# A minibinder against a Bacillota helix-turn-helix protein

A leucine sits at the centre of this site, within reach of both binder helices and surrounded by aromatic, aliphatic and polar side chains. It belongs to the target, a DNA-binding helix-turn-helix protein from Bacillota.

Target sequence: MFATRYKNIGLKIAYYRKKKGYTQAELAERIGMSAAYLGQIERGNRGNSFSLETLYQIADALEIDVNLLIKNEMLA

Starting binder, 83 residues: HNKKLERVKKIIKDTIDLIINIILLFVNIIKNLIKEYKDKLKSGKGDPKDIIKEFIERVRRETIIFLKVIKSVLINFREELAQ

Every complex described here is modelled, so the structures and the binding outcomes are predictions, not measurements.

The central leucine is target L52. Binder helix 1 runs from target K71 and I70, past R5, Y6 and F2, to the loop at N48. Helix 2 lies along target S51, E53, Y56 and D65 to N67. Each design carries substitutions in the binder and is compared with its parent, the best design up to that point.

## The surface around target L52

The E62N design is judged far worse in predicted binding than its parent, the starting sequence. Binder E62 hydrogen-bonds to target S51 and the backbone of L52. Asparagine may be too short to do the same, although the variant has no reliable pose to confirm this.

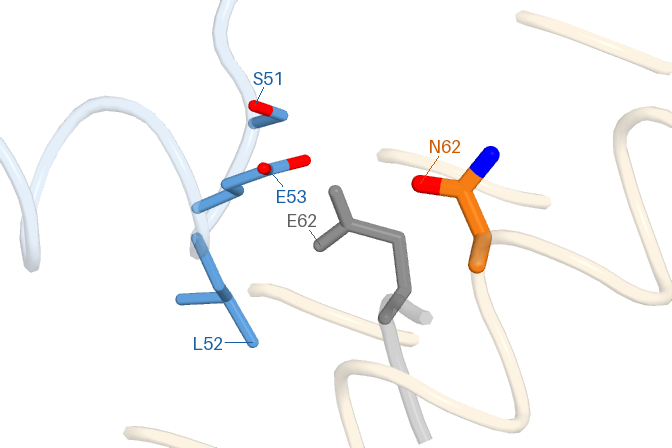
E62N beside target S51, L52 and E53, with the old side chain gray, the new one orange and target residues blue. Throughout, dashed lines are the polar contacts of just the one model drawn; a bond that most other predictions lack is treated as absent in the text.

With L25Q present, the binder's hold is expected to loosen sharply. Binder L25 rests against target Y6, L52 and I70, and the variant cannot be placed with confidence. An amide probably pays heavily for shedding water in this nonpolar patch.

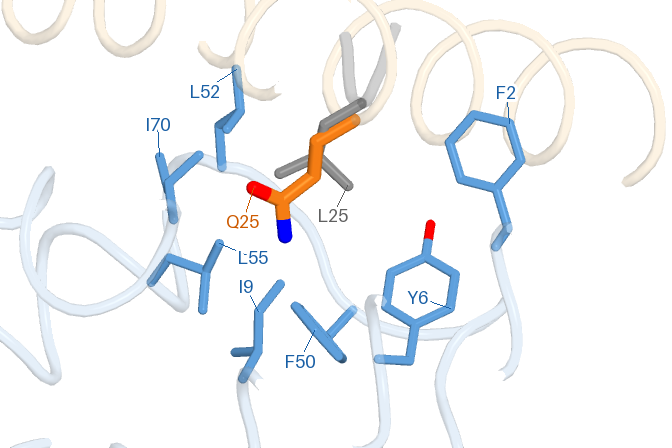
L25Q laid onto the parent's pose, near target Y6, I9, L52 and I70.

With F26D and E62D, predicted engagement fades severely, and the binding pose becomes uncertain. The first puts a charge where a ring covers target L52, and the second shortens the acid that reaches target S51. Either could be responsible.

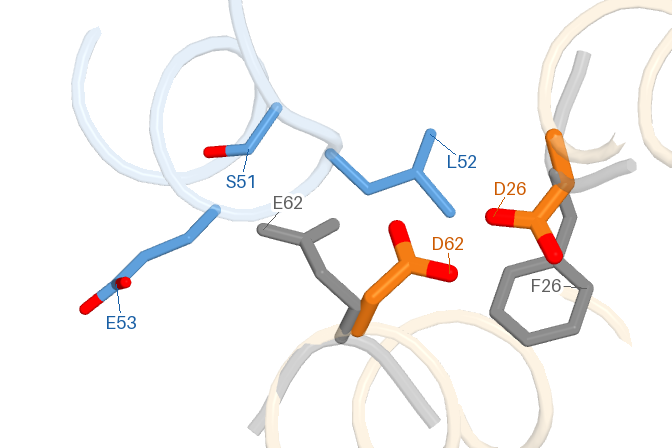
F26D and E62D with target S51, L52 and E53.

In this model, N28R appears to leave the binder much worse at binding. Binder N28 lies against target F2 and hydrogen-bonds to Y6. Arginine may be too bulky or unsuitably charged there, but no dependable pose shows which.

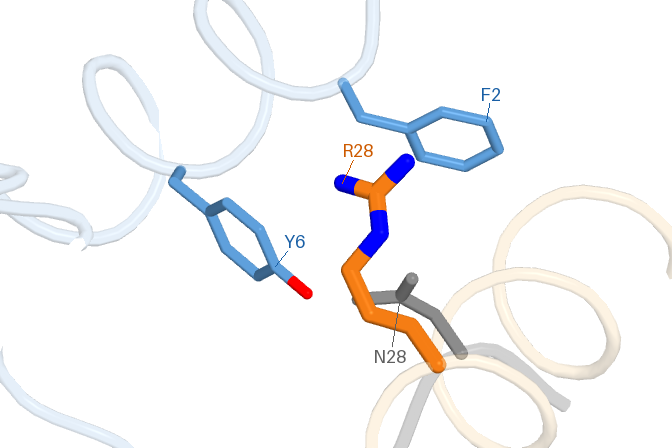
N28R next to target F2 and Y6.

Together, I29T and I65F strengthen predicted binding, and this design becomes the parent. Binder T29 keeps isoleucine's contact with target S51 but leaves L52, while binder F65 covers target L52, E53 and Y56 as before. Binder N21 gains a hydrogen bond to the target I70 backbone, and binder E62 loses its bond to target S51. Threonine may suit the polar edge of the loop, though neither substitution is tested alone.

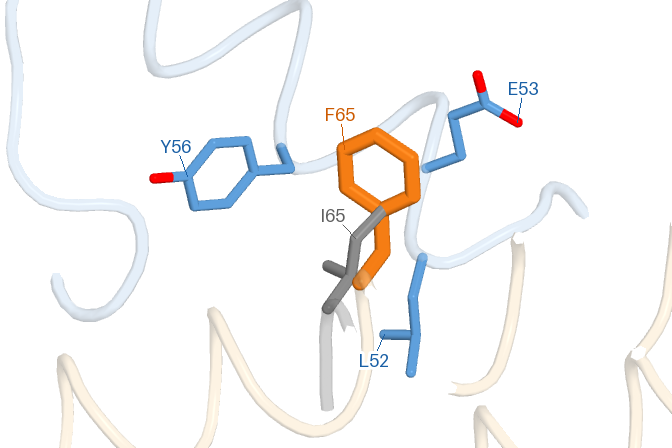
I65F against target L52, E53 and Y56.

## The flank at target N67 and I70

Set against the new parent, the design with F26V and V69T is judged about equivalent in predicted binding and is not kept. Binder V26 still reaches target L52, and binder T69 trades contact with target V66 for a hydrogen bond to Y56. The polar gain may offset the lost packing.

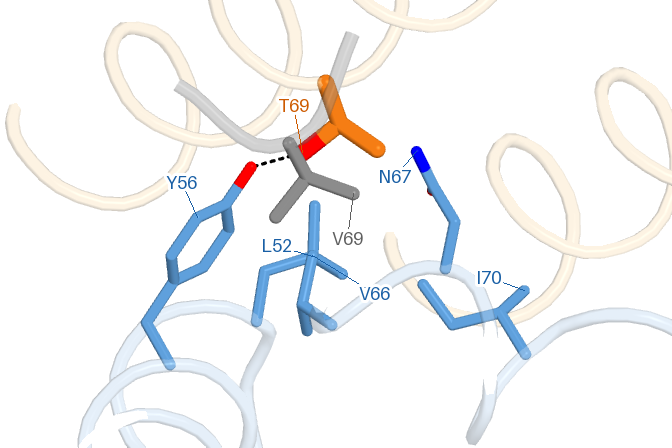
V69T among target Y56, V66 and N67.

Provided V73A is present, the binder's hold is predicted to tighten, and the substitution is carried forward. Valine and alanine both only graze target N67, so direct contacts do not explain the gain. Binder L25 adds contacts with target R5 and I70, which suggests that the helices settle a little differently.

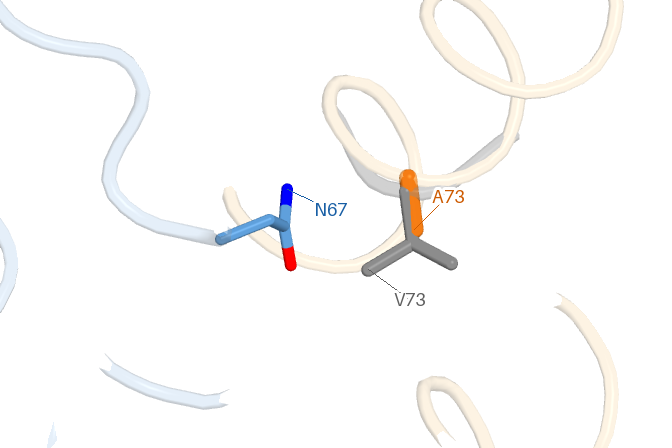
V73A near target N67.

With L25I and F65I, modelled engagement likely intensifies, giving a new parent that carries I25, T29 and A73, with isoleucine restored at 65. Binder I25 keeps target R5, L52 and I70 but gives up Y6 and I9, while position 65 keeps its partners. Binder N28 and N32 gain hydrogen bonds to the target backbone at N48, and binder T29 replaces E62 in bonding to the target L52 backbone. The benefit may lie in how the whole helix seats, and cannot be assigned to either substitution.

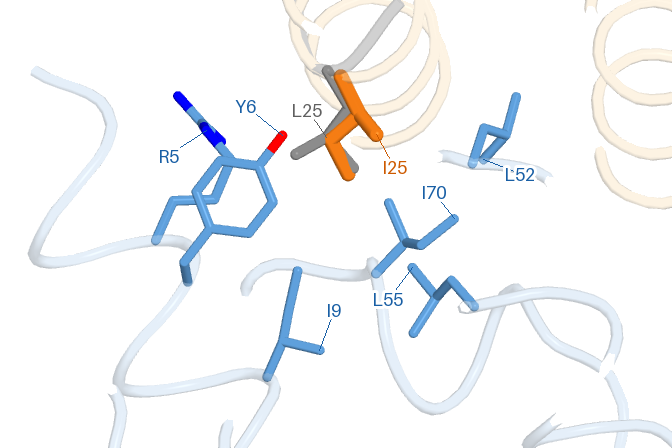
L25I among target R5, Y6, I9, L52 and I70.

The model suggests that I22D with N32D leaves the binder far worse at binding, with no trustworthy pose. In the parent, I22 covers target I70 and binder N32 bonds to the target N48 backbone. Aspartate plausibly suits neither role, since it is costly to bury and its charged side chain cannot donate a hydrogen bond.

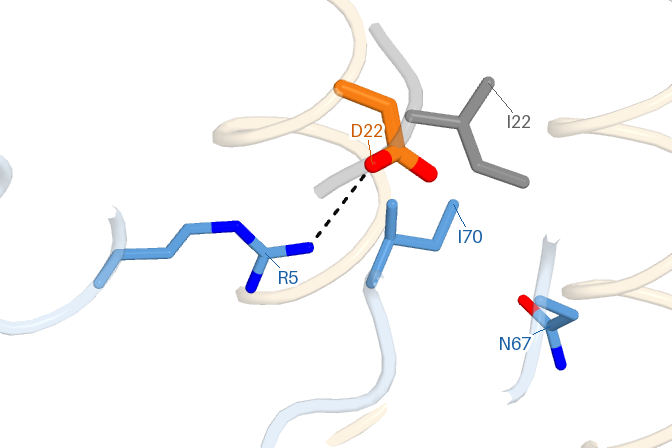
I22D with target R5, N67 and I70.

L18V weakens predicted binding. Binder L18 spans target N67, I70 and K71, whereas valine touches only N67 and K71. Leucine's extra length seems to be what carries it to the hydrophobic side chain of target I70.

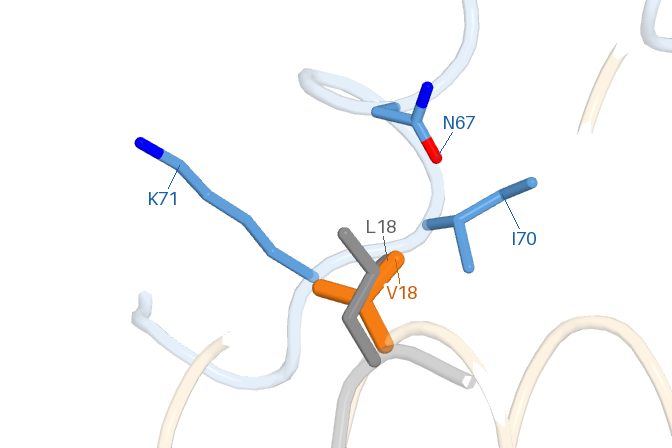
L18V beside target N67, I70 and K71.

## The patch beside target R5

The I25T design is judged worse than the parent in computed binding. Threonine stays on target L52 and hydrogen-bonds to R5, but loses isoleucine's packing against R5 and I70. The new polar bond apparently does not repay the lost nonpolar contact.

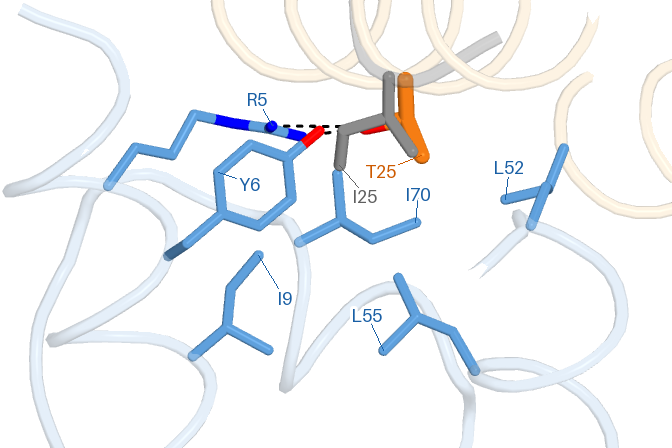
I25T among target R5, L52 and I70.

With D17N and L24V in place, the binder's grip is expected to stay about the same, and the parent is retained. Binder position 17 only brushes target N72 with either side chain. V24 sits more closely on target F2 and R5 than the leucine does, while binder N28 loses its bond to the target N48 backbone. Both substituted positions look peripheral.

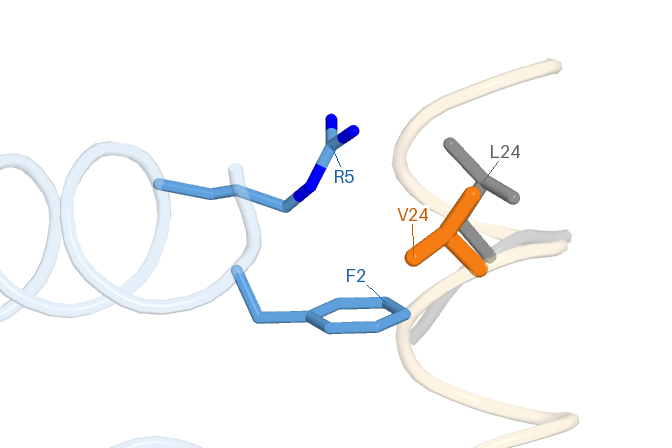
L24V next to target F2 and R5.

For I25V with K68M, predicted engagement likely fades. Binder V25 keeps target L52 but no longer reaches R5 or I70, while binder M68 turns a glancing contact with target Y56 into packing. The smaller residue at 25 is the likelier cause, given the similar result with threonine.

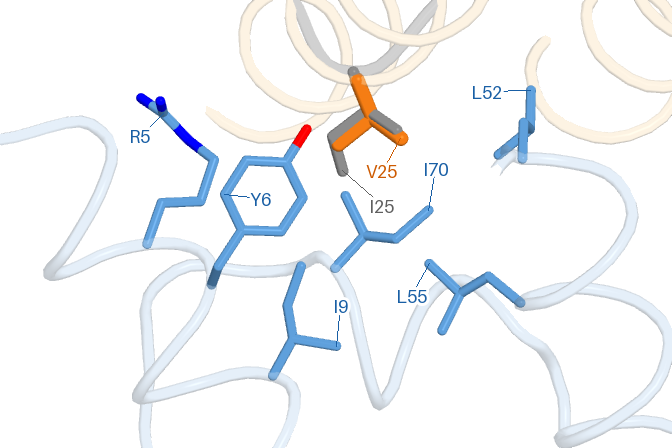
I25V with target R5, L52 and I70.

In this model, L18K with I25Q appears to make binding far worse. Binder K18 retains only target K71, a like charge, and leaves N67 and I70. Binder Q25 touches target L52 and hydrogen-bonds to R5 and the F50 backbone, but also leaves I70. Uncovering that target isoleucine from two sides probably outweighs the new bonds.

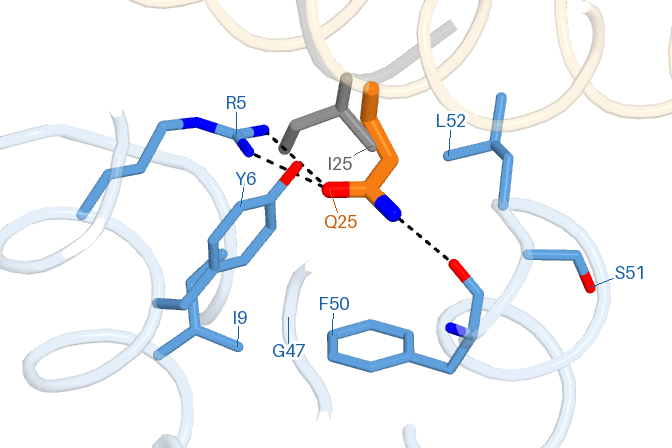
I25Q near target R5, F50 and L52.

## Target Y56, V66 and the polar rim

N28E with V69I leaves predicted binding essentially unchanged, so the parent stands. Binder E28 gives up asparagine's hydrogen bonds to target Y6 and the N48 backbone. Binder I69 keeps valine's contacts with target Y56, V66 and N67 and adds L52. A loss and a gain may be cancelling.

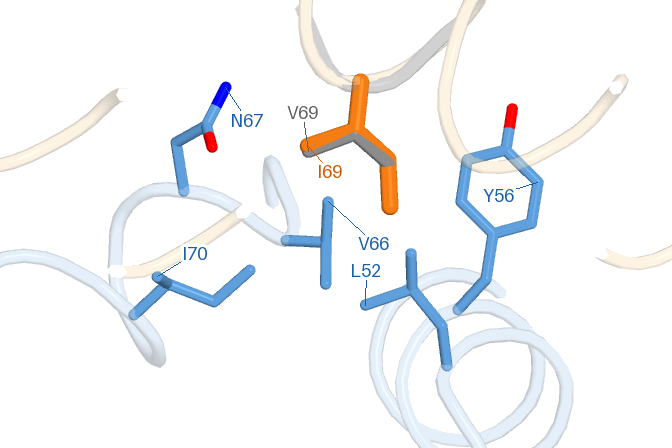
V69I among target L52, Y56, V66 and N67.

Compared with the parent, the V69S design is judged far worse in predicted binding. Serine hydrogen-bonds to target Y56 but loses valine's packing on Y56 and V66, along with the backbone bond to N67. Threonine makes the same new bond and is tolerated in an earlier paired design, which suggests that branched bulk matters here.

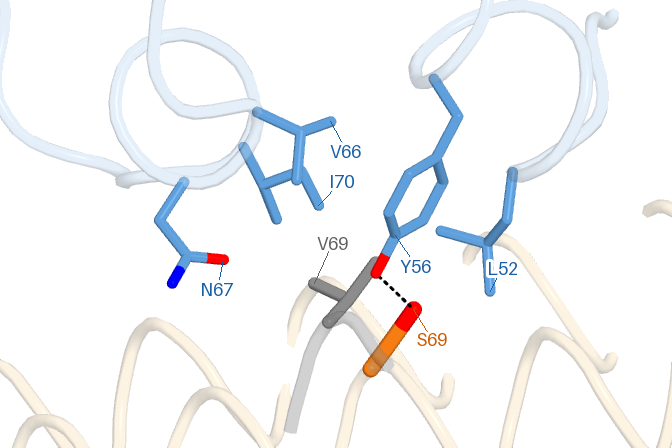
V69S beside target Y56, V66 and N67.

When V69R and S72R are present, the hold is predicted to loosen drastically. Binder V69 fits against target Y56 and V66, and binder S72 hydrogen-bonds to target D65. The long, charged arginines probably crowd this close approach, though the model offers no firm placement for them.

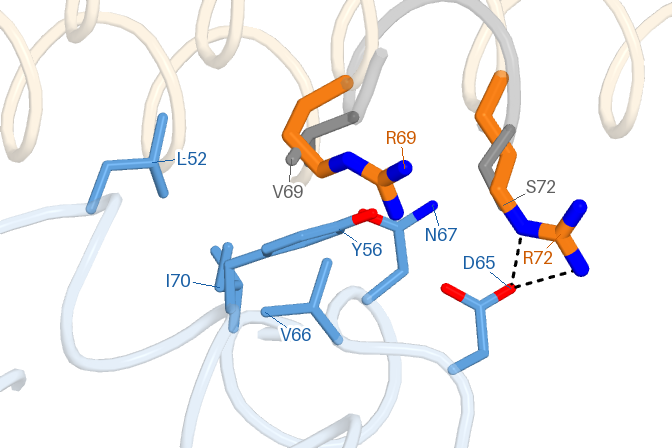
V69R and S72R with target Y56, D65, V66 and N67.

With N32T and V69M, modelled engagement likely declines. Binder T32 loses asparagine's bond to the target N48 backbone, while binder M69 keeps valine's partners and adds target L52. The missing bond or methionine's flexibility could be the cost, and the contacts do not settle which.

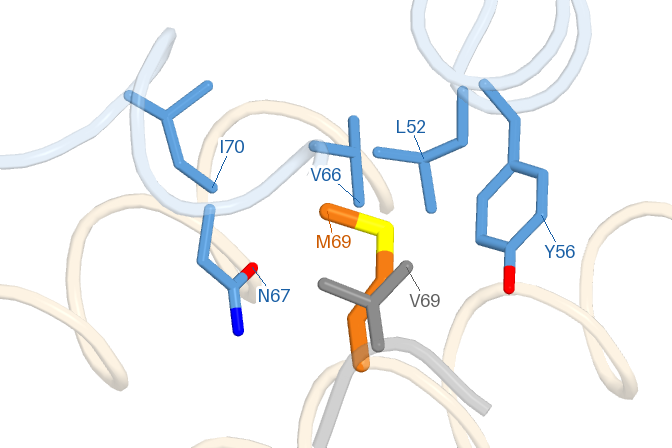
V69M against target L52, Y56 and V66.

N21E with E62I appears, in the model, to leave the binder worse at binding. Binder E21 forms a salt bridge with target R5 in place of asparagine's hydrogen bonds to R5, N72 and the I70 backbone. Binder I62 still touches target E53 and removes a like-charge pairing, but cannot bond to S51 or the E53 backbone. The salt bridge to target E53 passes from binder R61 to R58. Better charge matching seems not to cover the lost hydrogen bonds.

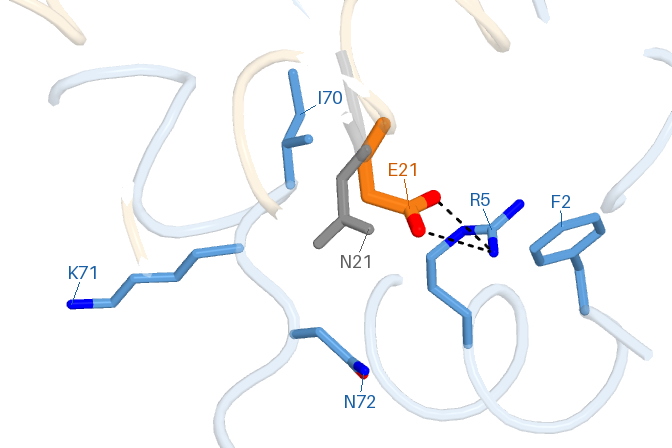
N21E near target R5, I70 and N72.

## The whole interface

The best design carries L25I, I29T and V73A, and is predicted to bind far better than the start, with a confidently modelled interface.

Its sequence: HNKKLERVKKIIKDTIDLIINIILIFVNTIKNLIKEYKDKLKSGKGDPKDIIKEFIERVRRETIIFLKVIKSALINFREELAQ

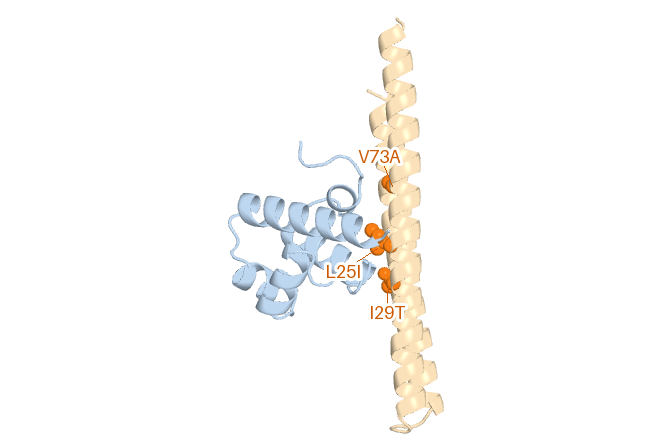
The final complex, with the target pale blue, the binder pale orange and side chains that differ from the start as orange spheres.

The predictions favor a binder that covers target L52 and I70 with nonpolar side chains. On helix 1, that means leucine at 18, isoleucine at 22 and 25, and a hydrophobic residue at 26. On helix 2, I65 and F66 close over target L52, and binder position 69 wants a compact, branched side chain against target Y56 and V66. Valine serves there, with isoleucine and threonine tolerated in paired designs. Alanine is preferred to valine at binder position 73.

Around this core, the favored binder offers hydrogen bonds from N21, N28, T29, N32 and E62, many of them to the target backbone. Its S72 and N76 bond to target D65, and its R61 pairs with target E53. Several of these residues are varied only in pairs or not at all, so their individual value is less certain.

The predictions argue against smaller or polar residues at binder positions 18 and 25, serine at 69, arginine at 28 and a shortened side chain at 62. Paired designs also caution against aspartate at 22 or 26 and arginine at 69 or 72. Where a substitution trades core packing for a hydrogen bond of its own, the design at best matches its parent in predicted binding.